# A helical minibinder against a DUF4232 domain

The starting design was a 69-residue helical minibinder set against a DUF4232 domain-containing protein from an uncultured Jatrophihabitans species. Every structure and binding outcome here was computed, not measured.

Target: MSSAAPRSTCTNVTVRVIRGSAAQGIEFAALQFSNAGKKACELYGYPMATLRLQGKQIGTPAQPATTATSAMKLAPGGTAESRLVDYVSCQAPLSDSVRVVVPGSTIHTVRPAQLRACVLRVGKLGQPE

Starting design: NNKGMYQEILKFLMSPNGDKPKSKGEKDRIRKFLKTQSRKELKDMKKVFEIFDSDNAKKIVKIIKELLA

The binder lay across the target's strands. From helix 1, Tyr6 rested on target Ala23 and Ile26, and Leu10 and Met14 on target Tyr87. From helix 3, Val48 covered target Ile26, Phe28 and Val85, with Ile51 alongside, while Lys46 and Glu50 formed salt bridges to target Glu129 and Arg83.

## The outlying helices

The first step put aspartate in place of the binder's Lys65, in helix 4, and predicted binding stayed about level. Neither residue held a steady target contact. Binder Lys46 lost its salt bridge at no evident cost, and the starting sequence remained the working design.

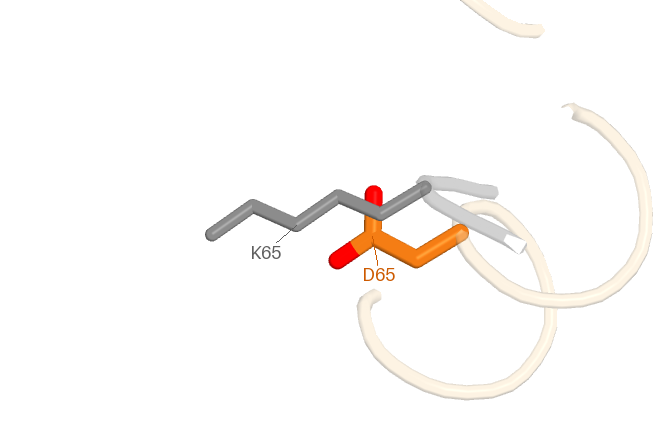
Aspartate in place of binder Lys65, with no target residue near enough to draw; close-ups show old side chains gray, new ones orange and target residues blue. Throughout, dashed lines are the polar contacts of just the one model drawn; the text counts only contacts that most of the models share.

Phenylalanine in place of Lys27, in helix 2, looked like a large improvement in the predictions and was carried forward. Neither side chain touched the target steadily, so the effect was presumably indirect, perhaps through the binder's own packing. A few peripheral contacts lapsed, but helix 1 gained packing on target Val85 and Tyr87, and Met14 a backbone hydrogen bond to target Arg121.

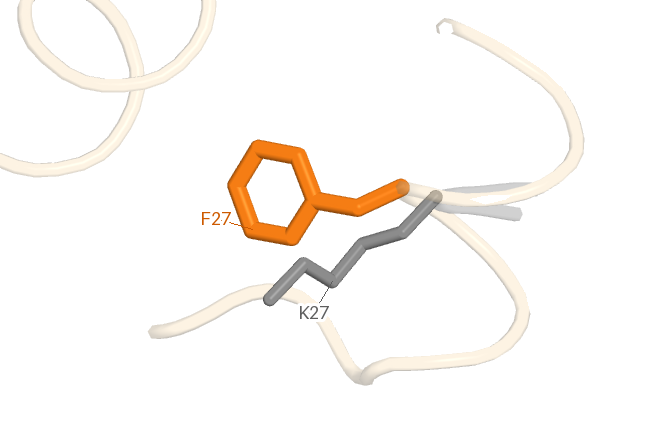
Phenylalanine in place of Lys27, with no target residue near enough to draw.

## Helix 3 and the following loop

Relative to this new working design, valine in place of Ile51 was predicted to bind worse. Isoleucine had reached target Ala65, Val85, Arg121 and Gly123. Valine met only Arg83 and Val85 there, and was probably one carbon too short to span the site.

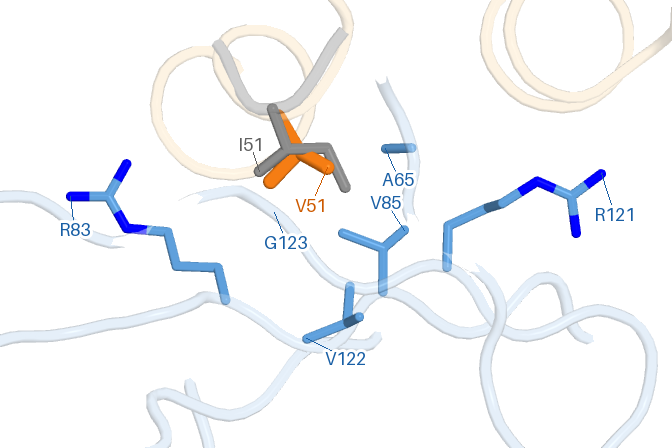
Valine in place of Ile51, near target Ala65, Arg83, Val85 and Arg121.

With histidine in place of the loop residue Phe52, predicted binding went down. Phenylalanine had rested on target Ala65, whereas histidine hydrogen-bonded to target Tyr87 in a shifted pose. The new bond apparently did not repay the disturbance, which cost helix 1 several contacts.

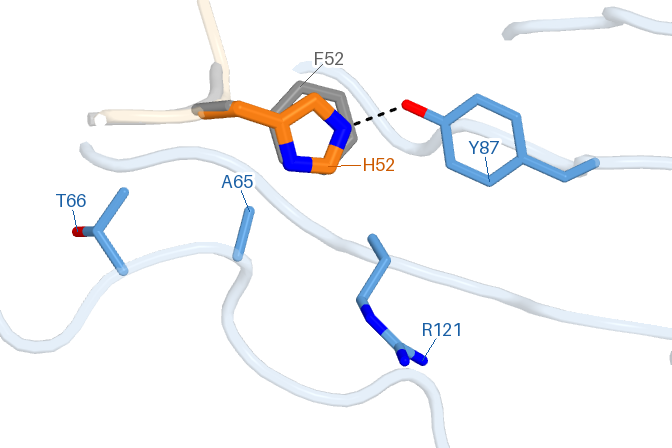
Histidine in place of Phe52, near target Ala65 and Tyr87.

Taken alone, tryptophan in place of Glu41, in helix 3, was also expected to weaken binding. Glutamate had hydrogen-bonded to target Gln24, while the indole merely leaned on target Ala23, and helix 1 lost some packing. A polar partner seemed to suit this edge better.

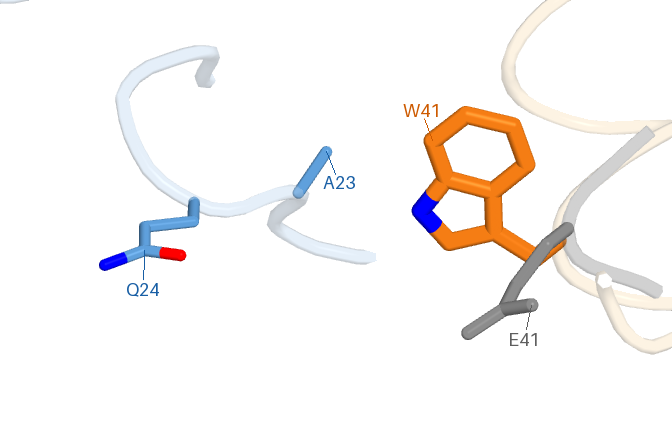
Tryptophan in place of Glu41, near target Ala23 and Gln24.

Tyrosine in place of Phe52 looked like a setback in the models. The ring still met target Ala65, but the hydrogen bonds from binder Met14 and Asp44 to target Arg121 and Ser21 disappeared. As with histidine, a more polar ring may have unsettled the binder's seating.

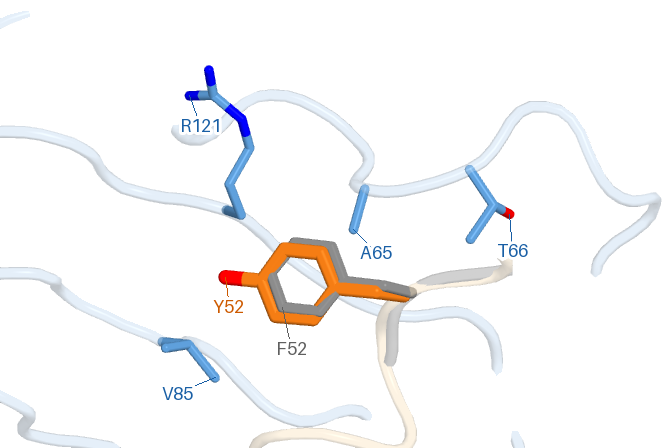
Tyrosine in place of Phe52, near target Ala65, Thr66 and Arg121.

## Helix 1 and the region around Ile51

Against the working design, phenylalanine in place of Lys11, in helix 1, was predicted to bind about equally and was not adopted. Both side chains lay on target Tyr87. Any benefit from pairing two rings may have been offset by the loss of Met14's backbone hydrogen bond.

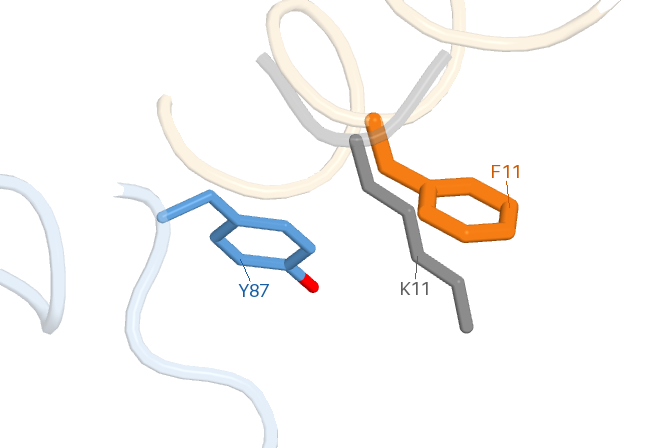
Phenylalanine in place of Lys11, beside target Tyr87.

For leucine in place of Ile51, predicted binding fell sharply. Isoleucine had fitted between target Ala65, Val85, Arg121 and Gly123, but with its isomer the binder could not be placed reliably. The position of the side chain's branch evidently mattered.

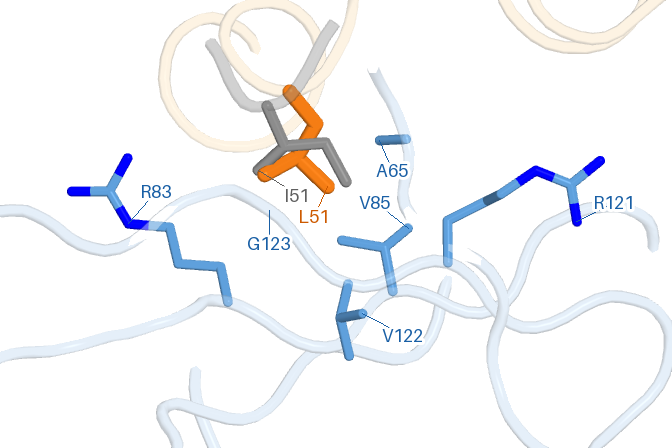
Leucine in place of Ile51, near target Ala65, Val85, Arg121 and Gly123.

The next step combined asparagine in place of Met14, histidine in place of Lys47 and valine in place of Phe52, and was expected to bind far less tightly. No dependable pose emerged. The original residues had covered target Tyr87, Phe28 and Ala65 respectively, among others, so no one substitution could be blamed.

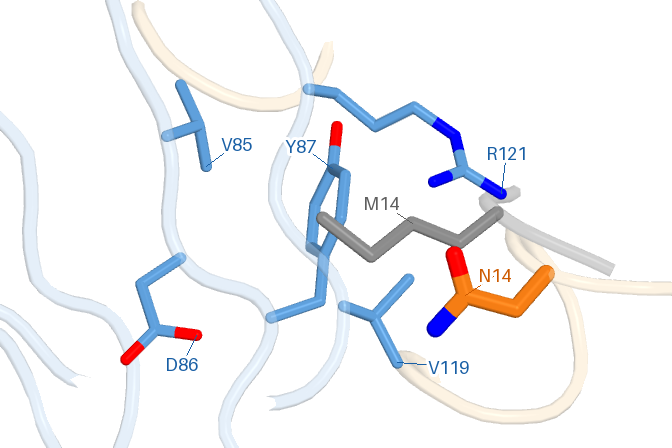
Asparagine in place of Met14, near target Tyr87, Val119 and Arg121.

Isoleucine in place of the loop residue Asp53 looked like a large loss in the predictions. Both residues touched target Thr66, and the only contact lost was between binder Ile51 and target Arg121, which hardly explained so large a drop. Aspartate may have helped to shape the loop.

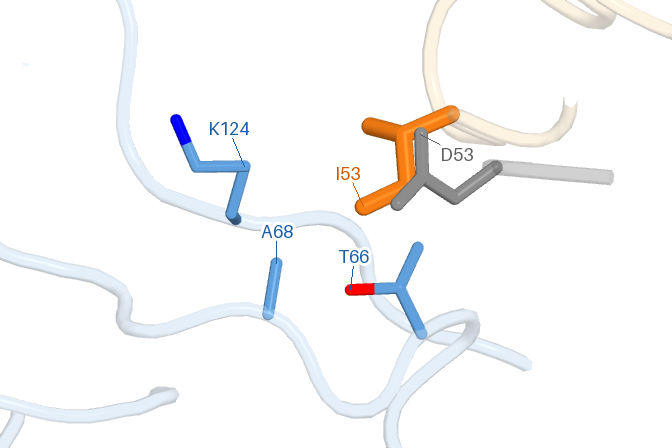
Isoleucine in place of Asp53, near target Thr66 and Ala68.

Compared with the working design, leucine in place of Met14 was modelled as a weaker binder. It kept target Tyr87 and Val119 but lost both the packing and the backbone hydrogen bond with target Arg121. Methionine's longer, flexible chain probably suited that reach.

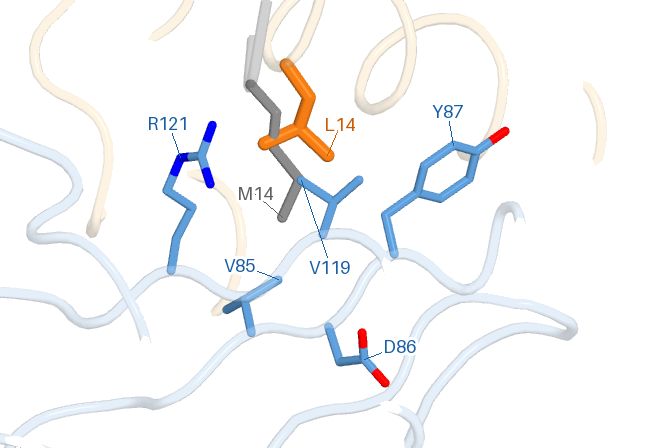
Leucine in place of Met14, near target Tyr87, Val119 and Arg121.

## The strand face around target Ile26, Phe28 and Tyr87

With alanine in place of Lys47, in helix 3, predicted binding declined. Alanine still touched target Phe28 and Arg83 and kept the backbone hydrogen bond to the latter, so the contacts offered no explanation. A methyl group may simply have buried less surface than lysine's aliphatic stem.

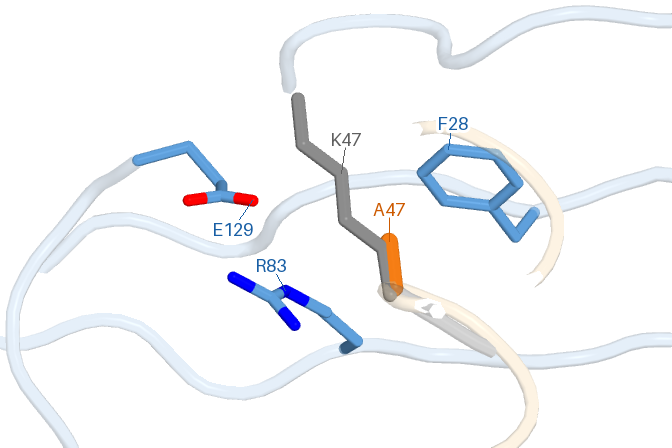
Alanine in place of Lys47, near target Phe28, Arg83 and Glu129.

Taken together, alanine in place of Gln7, valine in place of Leu10 and leucine in place of Lys47 were predicted to tighten binding, and all three entered the working design. The two smaller helix 1 residues settled on target Ile26, giving up contacts with target Gly25, Val85 and Tyr87. Leucine kept lysine's contacts and added target Glu129. Nonpolar packing plausibly improved, though the credit could not be divided.

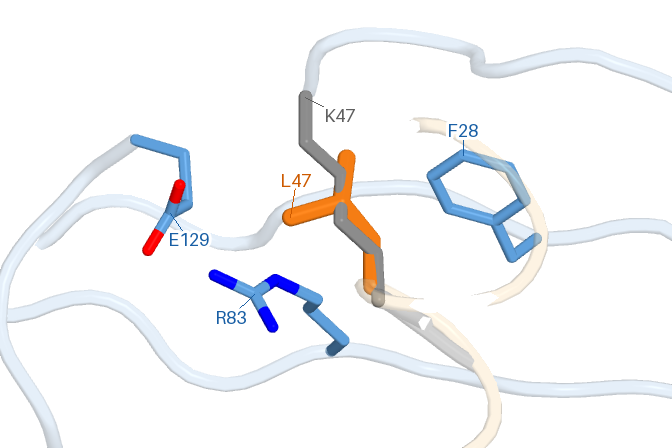
Leucine in place of Lys47, near target Phe28, Arg83 and Glu129.

Aspartate in place of Val48 looked like a severe setback in the models. Valine had sat on target Ile26, Phe28 and Val85, and the variant found no reliable pose. Burying a carboxylate there would likely mean stripping its water with no polar partner in return.

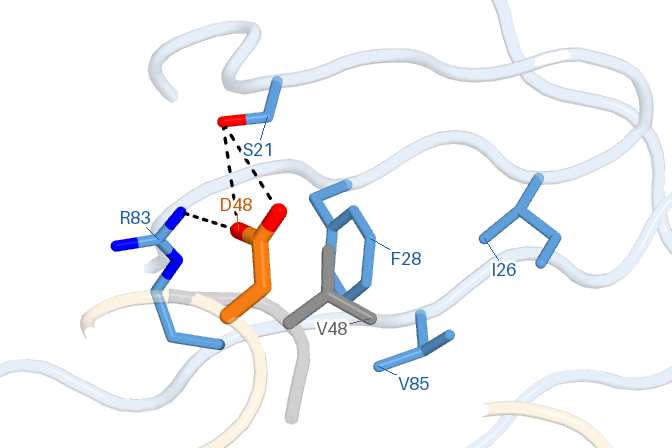
Aspartate in place of Val48, near target Ile26, Phe28 and Val85.

Relative to the working design, phenylalanine in place of Tyr6, glycine in place of Phe33 and valine in place of Asp44 were together predicted to bind far worse. The new Phe6 only grazed target Gln24 and Ile26, and Val44 lost aspartate's hydrogen bond to target Ser21 and its packing on target Phe28. Glycine gave up a faint contact with target Gln24 and may have loosened helix 2. Their separate effects remained unknown.

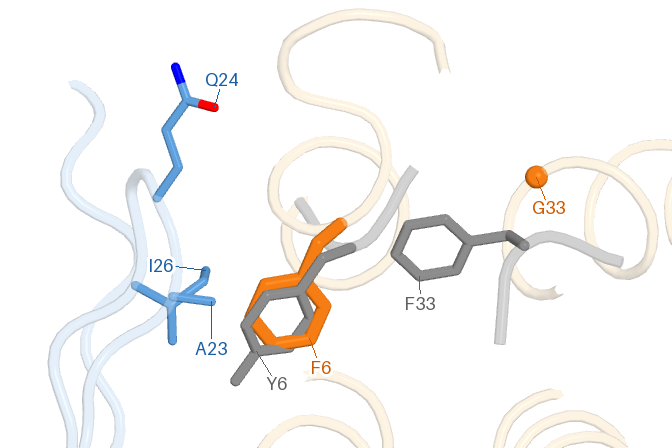
Phenylalanine in place of Tyr6 and glycine in place of Phe33, with target Ala23, Gln24 and Ile26.

With tyrosine in place of Lys11, predicted binding rose, and the substitution was kept. Tyrosine lay on target Tyr87 as lysine had, while binder Asp44 lost its hydrogen bond, so the contacts did not account for the gain. Phenylalanine had made little difference in an earlier background, suggesting that the hydroxyl or the remodelled helix 1 mattered.

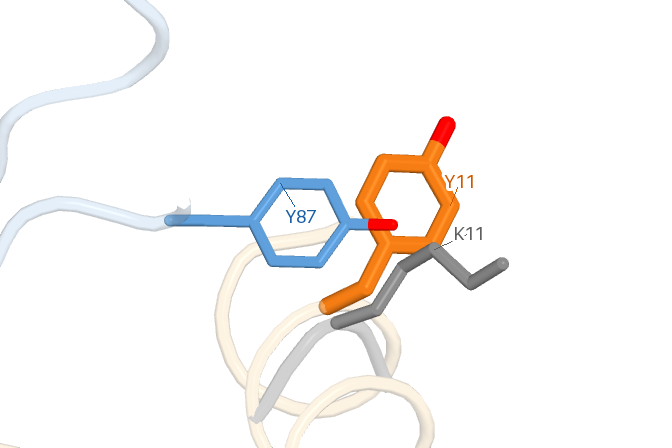
Tyrosine in place of Lys11, beside target Tyr87.

On its own, alanine in place of Val48 was expected to weaken binding greatly. It kept target Val85 but no longer reached Ile26 or Phe28, and binder Ala7, Met14 and Gln37 each lost a contact. Together with the aspartate result, this implied a need for nonpolar bulk.

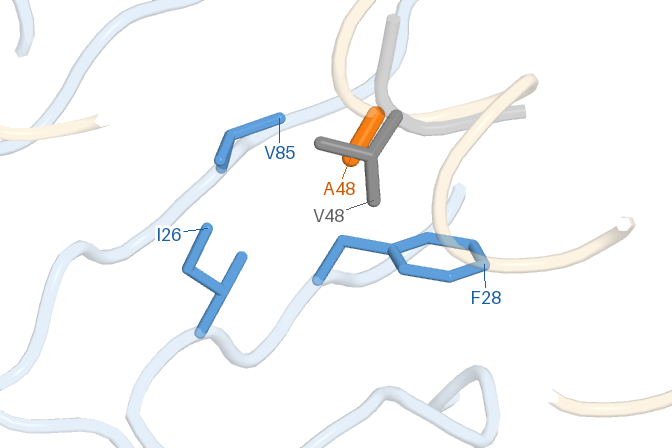
Alanine in place of Val48, near target Ile26, Phe28 and Val85.

Leucine in place of Ile51, tried again in the updated working design, still looked far worse in the predictions. This time a pose formed, with leucine keeping target Ala65, Val85 and Gly123 but trading Arg121 for Arg83. Valine had made that same trade, hinting that isoleucine's shape was needed to reach Arg121.

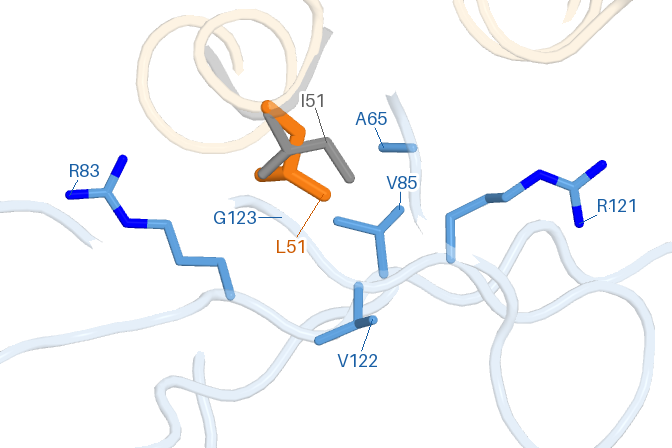
Leucine in place of Ile51, near target Ala65, Arg83, Val85 and Arg121.

## The whole interface

The best design carried Ala7, Val10, Tyr11, Phe27 and Leu47. It was predicted to bind far better than the start, with a confidently modelled interface.

Final design: NNKGMYAEIVYFLMSPNGDKPKSKGEFDRIRKFLKTQSRKELKDMKLVFEIFDSDNAKKIVKIIKELLA

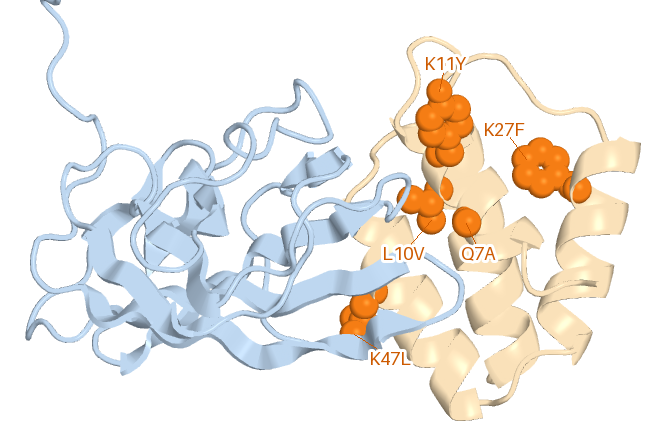
The final complex, with the target pale blue, the binder pale orange and side chains that differ from the start as orange spheres.

The predictions favored a closely fitted nonpolar center, with binder Val48 on target Ile26, Phe28 and Val85, and Ile51 reaching target Ala65 and Arg121. Around it they preferred Tyr11 and Met14 on target Tyr87 and Phe52 on target Ala65. Small residues at binder positions 7 and 10, facing target Ile26, were favored as a set with Leu47 over target Phe28 and Arg83. Phe27 helped from outside the interface.

The rim was polar, with binder Gln37 hydrogen-bonded to target Gln24, Glu50 paired with target Arg83, and Asp53 beside target Thr66. The models argued against charge or lost bulk at binder position 48, valine or leucine at 51, polar rings at 52, leucine at 14, alanine at 47, and bulky hydrophobic replacements for Glu41 or Asp53.